# A minibinder for a bacterial glutamyl-tRNA amidotransferase

The target is a bacterial glutamyl-tRNA amidotransferase, or possibly one domain of it, with the sequence: MSITVRLREDLKAAMKSKDKVRKSVIRLALAGLKNAELEKGSSLSDTEEIEVMARQAKMRRDSIEEYEKVGRFDAADAERAEMDIIMGYLPRQVSEDEIRRIISEAIAETGAAEPRDIGKVMGIVMPKLKGRADGKLVNSIAREMLETTGDAL

The starting design is a minibinder of 87 residues: MIARIQRRIIRLFRRLGARHPARVAERAFRRYEARPTLETAREFRRKANKGYRFFALNNPRARANRRDELSELLDALDALEEAIKRA

Co-folded model of the target and the binder:
Amino acid sequence: MSITVRLREDLKAAMKSKDKVRKSVIRLALAGLKNAELEKGSSLSDTEEIEVMARQAKMRRDSIEEYEKVGRFDAADAERAEMDIIMGYLPRQVSEDEIRRIISEAIAETGAAEPRDIGKVMGIVMPKLKGRADGKLVNSIAREMLETTGDAL
Amino acid sequence: MIARIQRRIIRLFRRLGARHPARVAERAFRRYEARPTLETAREFRRKANKGYRFFALNNPRARANRRDELSELLDALDALEEAIKRA
Repeated sequence: MSITVRLREDLKAAMKSKDKVRKSVIRLALAGLKNAELEKGSSLSDTEEIEVMARQAKMRRDSIEEYEKVGRFDAADAERAEMDIIMGYLPRQVSEDEIRRIISEAIAETGAAEPRDIGKVMGIVMPKLKGRADGKLVNSIAREMLETTGDAL
Repeated sequence: MIARIQRRIIRLFRRLGARHPARVAERAFRRYEARPTLETAREFRRKANKGYRFFALNNPRARANRRDELSELLDALDALEEAIKRA
């Protein structure tokens, strides 16, 4: 069942339960999916729907970080509630151990040896992890591993 | 019925300080007034939904602090969609 179909079904439930936050989040997600469909000119693939939803989650994650930096913890909690709703439509997130395994394979495949090779590594890793891991986290782990690879062996 | 909902949507954009979405919706409303057809009503709906999406996505402060007004806007957008479907 596509993310769009799930969102439409859940919108009906949110309208009946009068859950204003969930209704607002779902409406915004559907609007984002519709906009992406119109820009593409045809139906979105499952991967493309995941990318739209991941961007909506990322925007809330960025807002949470900003609010926490300035001590607005009530606002951060509100954003986190919205982000958690969106995350329920994304595929199961990959563990840090699995991220490291995928990066290790990419390092071996590309022959990357130092941090300046990060672009080679990320070019292989990110398509495999789209929607399943935070890009900032993947990048930081990849940099760490490239520094360690330079030291190891 | 449709026009009343359209005017409510414009007022809600203005109350939220969403100046550009309000202007875009107002222009689409004037086209509907000049030719009150399903085509012009759907054009207004398309513009208003786009304006809501851009404003809400780019305004986390409004999402946090203006929930009631955003909820009213969502309700008005829902009402417009239903009114167009029945017409």

The site on the target is almost entirely helical. One stretch includes R27, L28, A31, G32, K34, N35, L38 and E39. Another contributes Q56, M59, R60 and Y67, followed by the loop residue R72 and the helical residues A75, A78, E79 and E82.

All structures here are modeled, and every effect on binding is a prediction rather than a measurement. Each variant is built from the best design so far, called the reference, and compared with it.

## Charged positions on helix 4

The first mutation, D78Y, replaces a small acid on binder helix 4 with an aromatic ring. The starting design cannot be placed reliably on the target, so D78 has no assignable partners. Consider the D78Y variant, which is predicted to bind less well. Its placement is also uncertain, leaving no contacts to explain the decline. The starting design remains the reference.

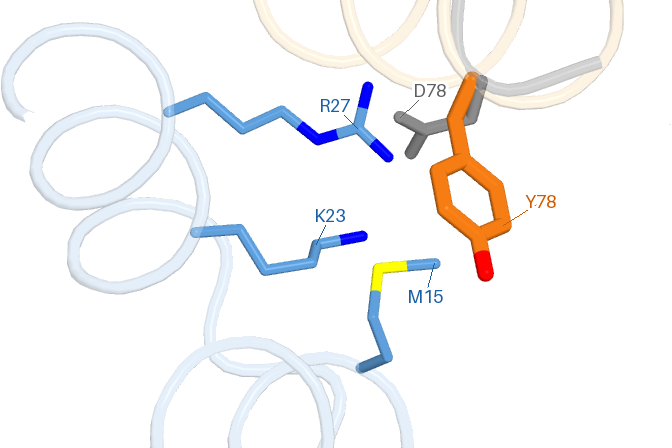
Binder mutation D78Y, with the old side chain in gray, the new one in orange, and target M15, K23 and R27 in blue. Here and below, any dashes link polar atoms that lie close in one sampled model; the text goes by what most predictions agree on, which may be fewer bonds.

R61Q and R63N together exchange two arginines on binder helix 4 for neutral amides. Their original partners are likewise unknown. In the presence of both mutations, predicted binding appears diminished. The model still finds no dependable arrangement, and the effects of the two changes cannot be separated. Neither is kept.

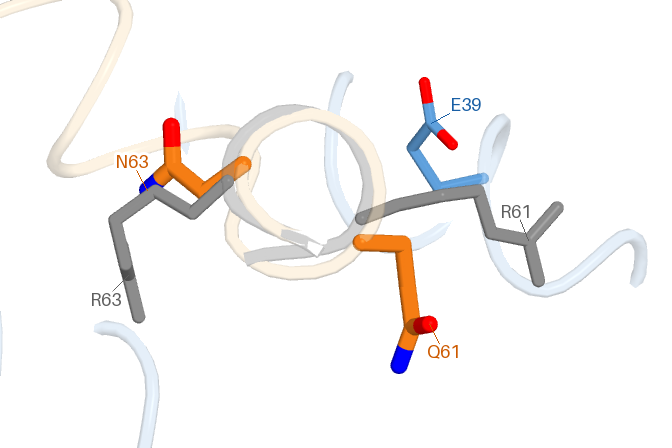
Binder mutations R61Q and R63N with target E39, the old binder superimposed on the variant's pose.

D78E keeps the charge of binder D78, whose contacts remain undefined, and adds one methylene group. Benchmarked against the reference, this variant ranks higher for predicted binding. The binder now has a defined placement, in which E78 forms a salt bridge with target R27. Glutamate probably supplies both the reach that aspartate lacks and the charge that tyrosine lacks. The D78E variant becomes the reference.

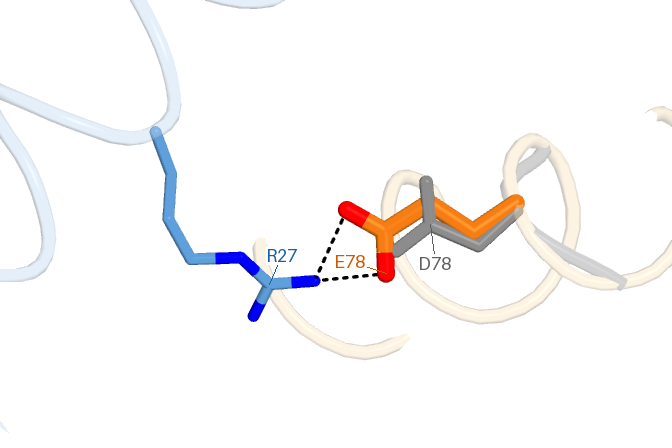
Binder mutation D78E with target R27, the old binder superimposed on the variant's pose.

## The contact faces of helices 3 and 4

L57F enlarges a leucine on binder helix 3 that rests against target L28, Q56 and M59. With L57F in place, predicted binding falls steeply. The variant has no reliable placement, so the cause can only be inferred: a broad, rigid ring may not fit the space that leucine occupies. L57 is retained.

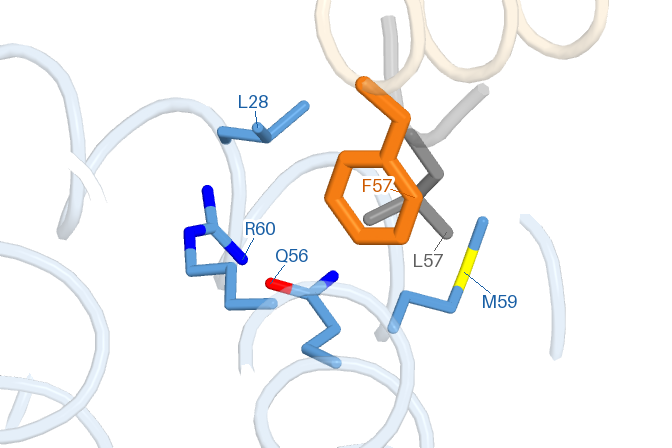
Binder mutation L57F with target L28, Q56, M59 and R60.

N58L and L74E alter one residue on each helix. Binder N58 only grazes target M59, while binder L74 lies against target R27. Consider this pair, which is expected to worsen binding. The model no longer settles on a bound arrangement. Glutamate might seem a natural neighbor for arginine, but it could sacrifice packing along the arginine's hydrocarbon stem. N58L could equally be responsible, and both mutations are dropped.

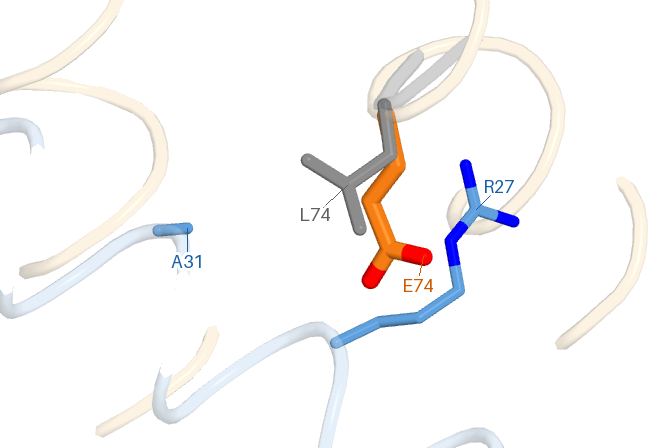
Binder mutation L74E with target R27 and A31, the variant superimposed on the reference pose.

R46I and A64R remove an arginine from helix 3 and add one to helix 4. Binder R46 contacts target L38 and E39, forming a salt bridge with the latter, whereas binder A64 has no consistent partner. In the presence of the two mutations, predicted binding appears greatly enhanced, and both enter the reference.

The contacts do not readily explain so large a gain. Binder I46 only brushes target N35 and L38, and binder R64 sits near target R72, a charge of the same sign. Binder P60 does gain contact with target E79, which may mean that helix 4 sits more snugly. The credit belongs to the pair, since neither mutation is made alone.

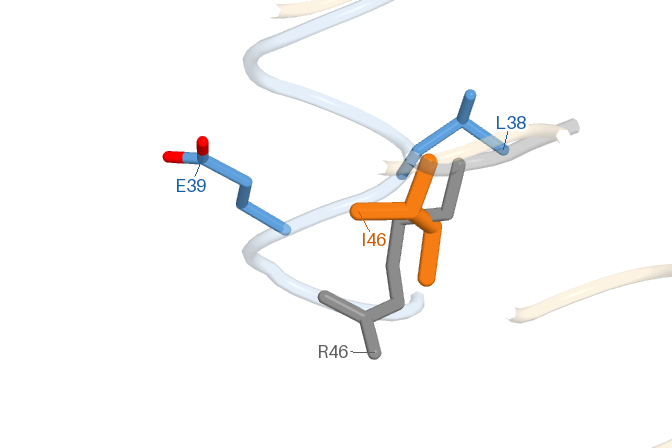
Binder mutation R46I with target L38 and E39.

D75E lengthens an acid on binder helix 4 that already forms a salt bridge with target R27. Benchmarked against the reference, the variant ranks far lower for predicted binding. E75 makes only marginal contact with that arginine. The substitution that helps at position 78 thus hurts here, probably because aspartate already holds its carboxylate at a suitable distance. D75 stays.

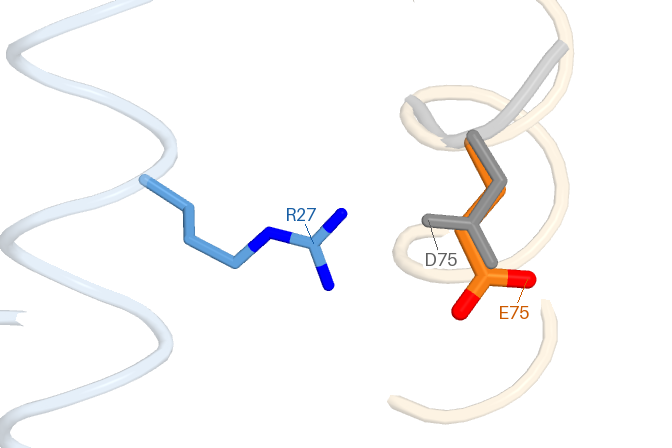
Binder mutation D75E with target R27.

L57M offers an unbranched, flexible side chain in place of the binder leucine that meets target L28, Q56 and M59. With L57M in place, modeled binding stays about level. M57 touches the same residues, although binder P60 loses its contact with target E79. Methionine is close to leucine in size and hydrophobicity, and presumably adapts to the same space. With no clear gain, the reference keeps L57.

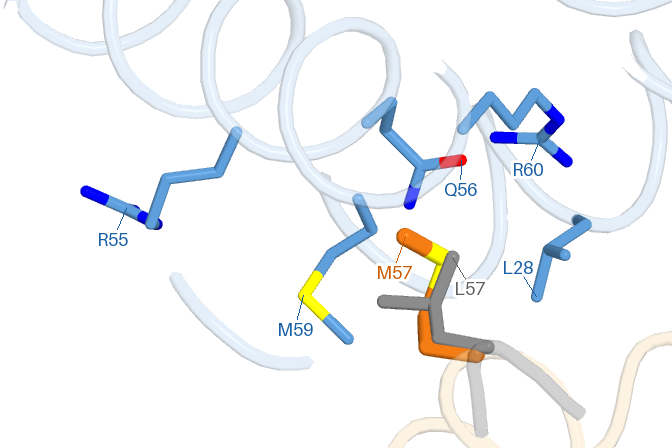
Binder mutation L57M with target L28, R55, Q56, M59 and R60.

L74V shortens the nonpolar binder residue lying against target R27. Consider this smaller side chain, which is predicted to leave binding much as it is. V74 still reaches the arginine, suggesting that a modest aliphatic group suffices. Elsewhere, binder K50 gains a salt bridge with target E39, while binder R45 loses contact with target L38. The reference is unchanged.

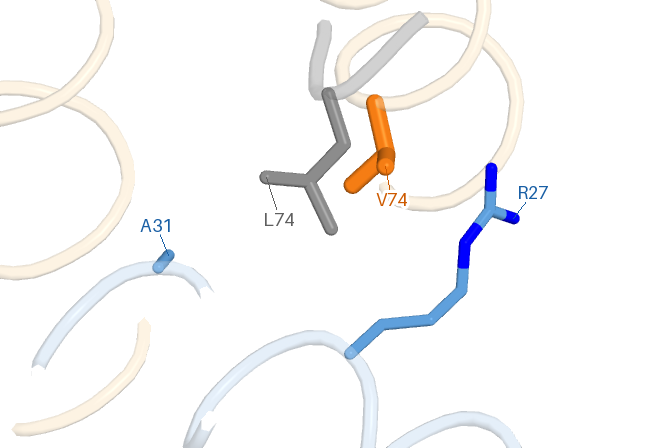
Binder mutation L74V with target R27 and A31.

R45E is next combined with D75E. Binder R45, on helix 3, leans on target L38, and binder D75 pairs with target R27. In the presence of these mutations, computed binding appears sharply diminished. No trustworthy placement emerges. Because D75E alone is very costly, the result says little about the charge reversal at position 45. Neither mutation is carried forward.

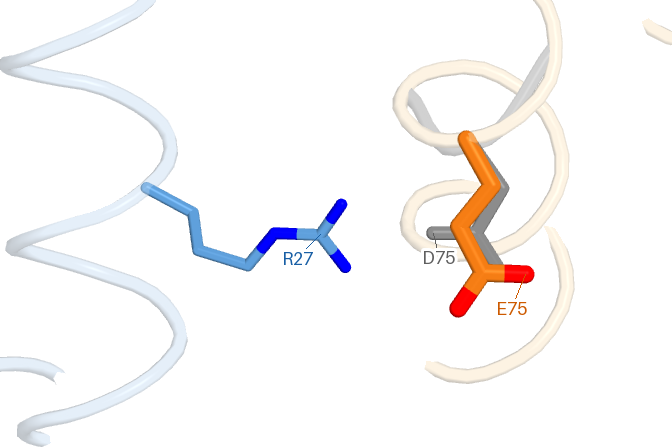
Binder mutation D75E with target R27, the variant superimposed on the reference pose.

## Around the junction of helices 3 and 4

R63Y puts a neutral aromatic residue near the start of binder helix 4. The original R63 forms salt bridges with target E79 and E82, while also lying close to the positive target R60. Benchmarked against the reference, R63Y ranks far lower for predicted binding. The binder's position becomes uncertain. Attraction to the acids probably outweighs repulsion from the nearby arginine, and tyrosine cannot replace it. R63 is retained.

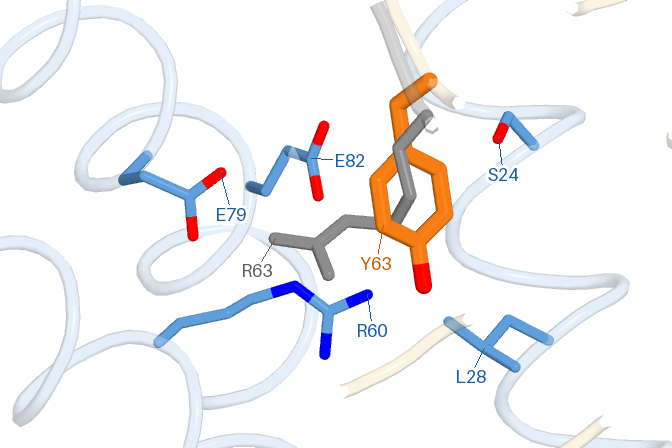
Binder mutation R63Y with target S24, L28, R60, E79 and E82, the variant superimposed on the reference pose.

R64V removes the binder's positive charge from beside target R72. With R64V in place, predicted binding falls markedly. V64 makes no lasting contact with the target, and any relief from repulsion is apparently outweighed. The contacts give no clear reason, but valine is short and favors helices less than arginine does, so reach or helix stability may matter. The reference keeps R64.

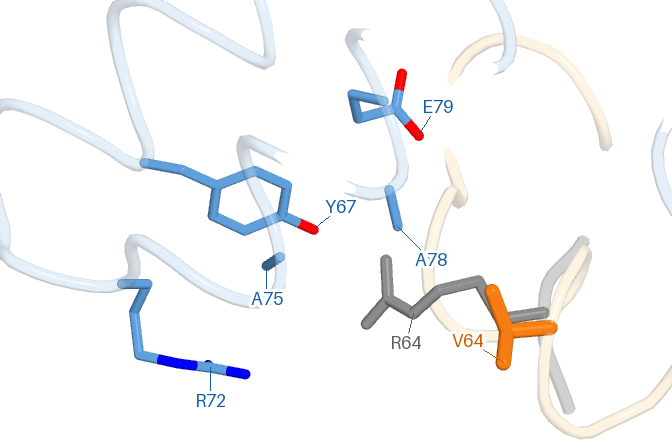
Binder mutation R64V with target Y67, R72, A75, A78 and E79.

K50H and L57Y introduce two rings on binder helix 3. K50 has a backbone hydrogen bond with target N35, and L57 nestles among target L28, Q56 and M59. Consider this combination, which is predicted to worsen binding greatly and is not kept.

New contacts form nonetheless. Binder H50 touches and hydrogen-bonds to target E39, while binder Y57 keeps leucine's partners and adds a hydrogen bond to target Q56. However, binder P60 parts from target E79, and binder R64 from target R72. Given the phenylalanine result, a ring at position 57 may displace the start of helix 4, though this variant does not isolate that effect.

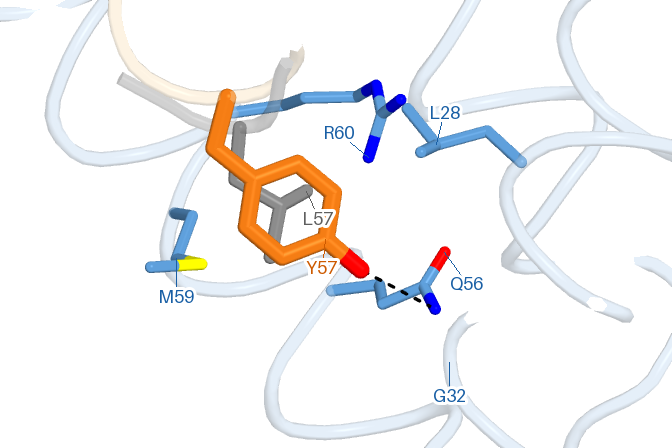
Binder mutation L57Y with target L28, G32, Q56, M59 and R60.

R63D reverses the charge of the binder arginine that bridges target E79 and E82 near target R60. In the presence of R63D, modeled binding appears severely diminished. The complex has no dependable geometry. Aspartate could in principle attract the target arginine, but it gives up the salt bridges and probably repels the glutamates. As with tyrosine, the loss of a long, positive side chain is the likely cause. R63 stays.

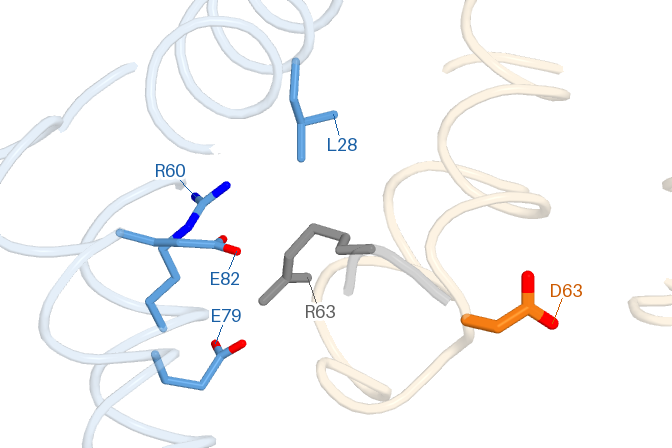
Binder mutation R63D with target L28, R60, E79 and E82, the variant superimposed on the reference pose.

## Along the target helix from A31 to E39

I46L and K50H both lie on binder helix 3. I46 lightly touches target N35 and L38, and K50 has its backbone hydrogen bond with target N35. Benchmarked against the reference, this variant ranks about equally for predicted binding. Binder L46 settles against target L38 and E39, and binder H50 preserves the hydrogen bond. Both changes seem tolerated, which points further toward L57Y as the harmful partner in the earlier pairing with K50H. The reference stays as it is.

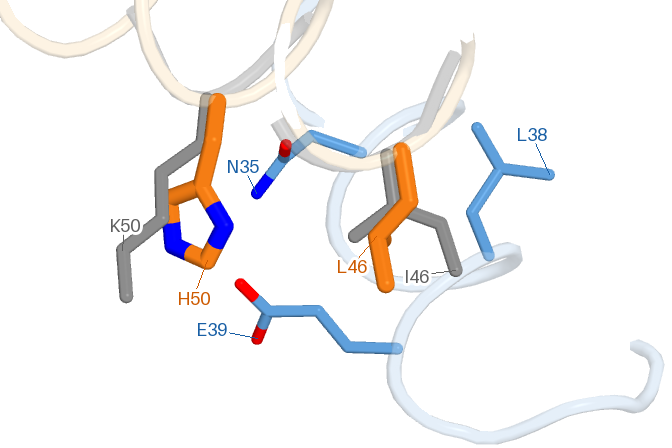
Binder mutations I46L and K50H with target N35, L38 and E39.

E81L substitutes a nonpolar side chain for the glutamate on binder helix 4 that forms a salt bridge with target K34. With E81L in place, computed binding falls sharply. L81 finds no steady partner, and a new salt bridge between binder K50 and target E39 does not compensate. The target lysine probably needs an opposing charge here, so E81 is retained.

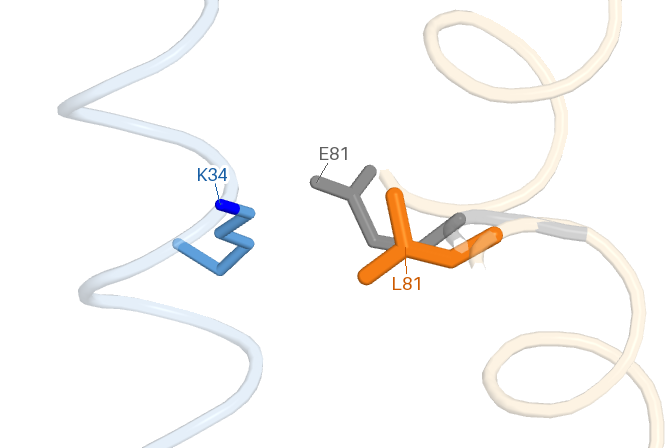
Binder mutation E81L with target K34.

R53V replaces an arginine on binder helix 3 that rests on target N35 and lies near the like charge of target R55. Consider the valine variant, which is predicted to improve binding. V53 fits against target A31 and G32. Binder K50 also gains a salt bridge with target E39, and binder R64 now contacts target A78. Alanine and glycine leave a shallow surface that a compact nonpolar residue can cover, and removing the repulsion probably helps too. R53V joins the reference.

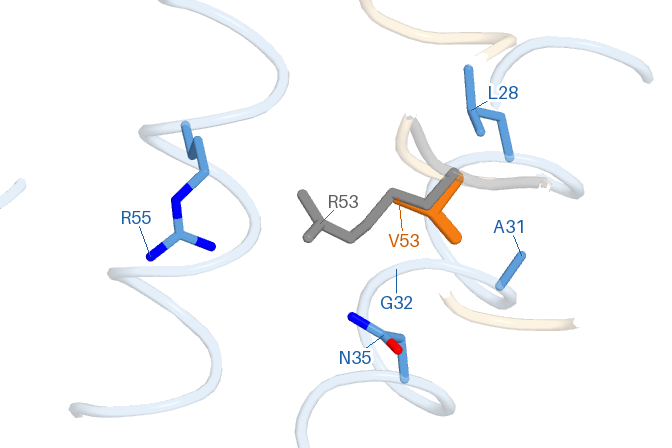
Binder mutation R53V with target L28, A31, G32, N35 and R55.

## The surface around target L28 and R60

L57K places a charged side chain where the binder leucine contacts target L28, Q56 and M59. In the presence of L57K, predicted binding appears greatly diminished. Of those partners, K57 keeps only M59. Binder V53, P60 and R64 also lose their respective contacts with target G32, E79 and A78. Burying a charge in this largely nonpolar patch is probably costly enough to loosen the surrounding interface. L57 stays.

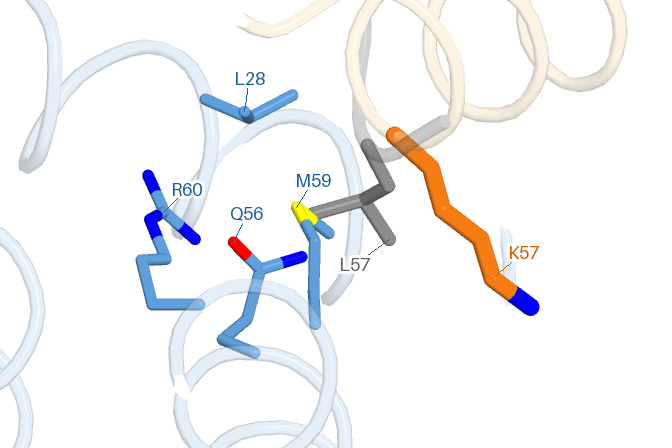
Binder mutation L57K with target L28, Q56, M59 and R60.

R63Y is now made in the reference that carries V53. Binder R63 still pairs with target E79 and E82, close to target R60. Benchmarked against this reference, the variant ranks far lower for predicted binding and is not kept. This time its contacts can be read. Binder Y63 lies against target S24 and L28, hydrogen-bonding to S24 and to the backbone of S24 and V25, while binder R67 forms a salt bridge with target E82. These interactions apparently cannot make up for the original arginine's salt bridges.

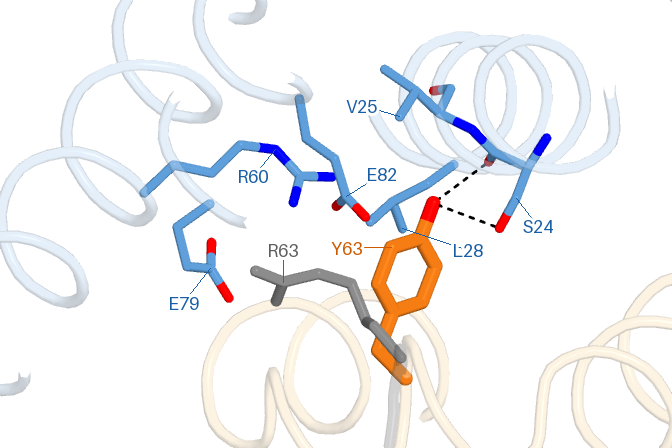
Binder mutation R63Y with target S24, V25, L28, R60, E79 and E82.

## The whole interface

The best design of the series carries R46I, R53V, A64R and D78E, and ranks far above the starting design for predicted binding. Its sequence is: MIARIQRRIIRLFRRLGARHPARVAERAFRRYEARPTLETAREFRIKANKGYVFFALNNPRARRNRRDELSELLDALEALEEAIKRA

Its interface is modeled with confidence, with binder helix 3 supplying mostly packing and helix 4 mostly charged and polar contacts.

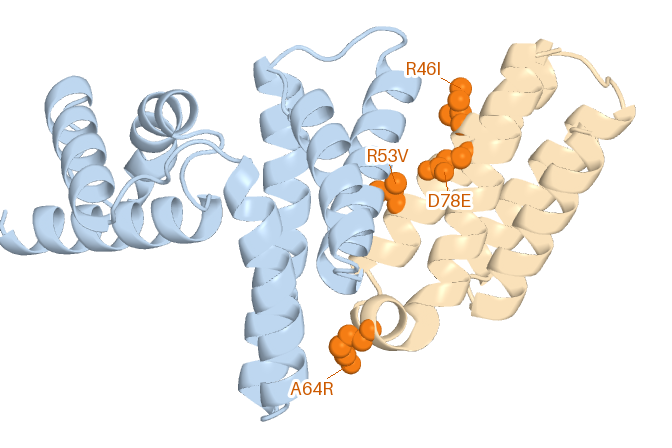
The whole complex, with the target in pale blue, the binder in pale orange, and side chains that differ from the start as orange spheres.

On binder helix 3, the predictions favor nonpolar side chains of suitable size. Position 57 takes leucine or methionine against target L28, Q56 and M59, while aromatic rings and lysine are best avoided there. Position 53 favors a compact valine over target A31 and G32. Positions 46 and 50 appear more permissive, accepting leucine and histidine together.

On binder helix 4, they favor charges with the appropriate reach. Target R27 is best met by a short D75 and a longer E78, supported by a hydrogen bond from binder S71 and by leucine or valine at position 74. Target K34 calls for the acid of binder E81, and target E79 and E82 for binder R63. At position 64 arginine is much preferred to valine; despite lying near target R72, it hydrogen-bonds to target Y67 and rests on target A75 and A78 in the best design. The predictions argue against lengthening binder D75 or giving up the charges at positions 63 and 81, even when new contacts appear in exchange.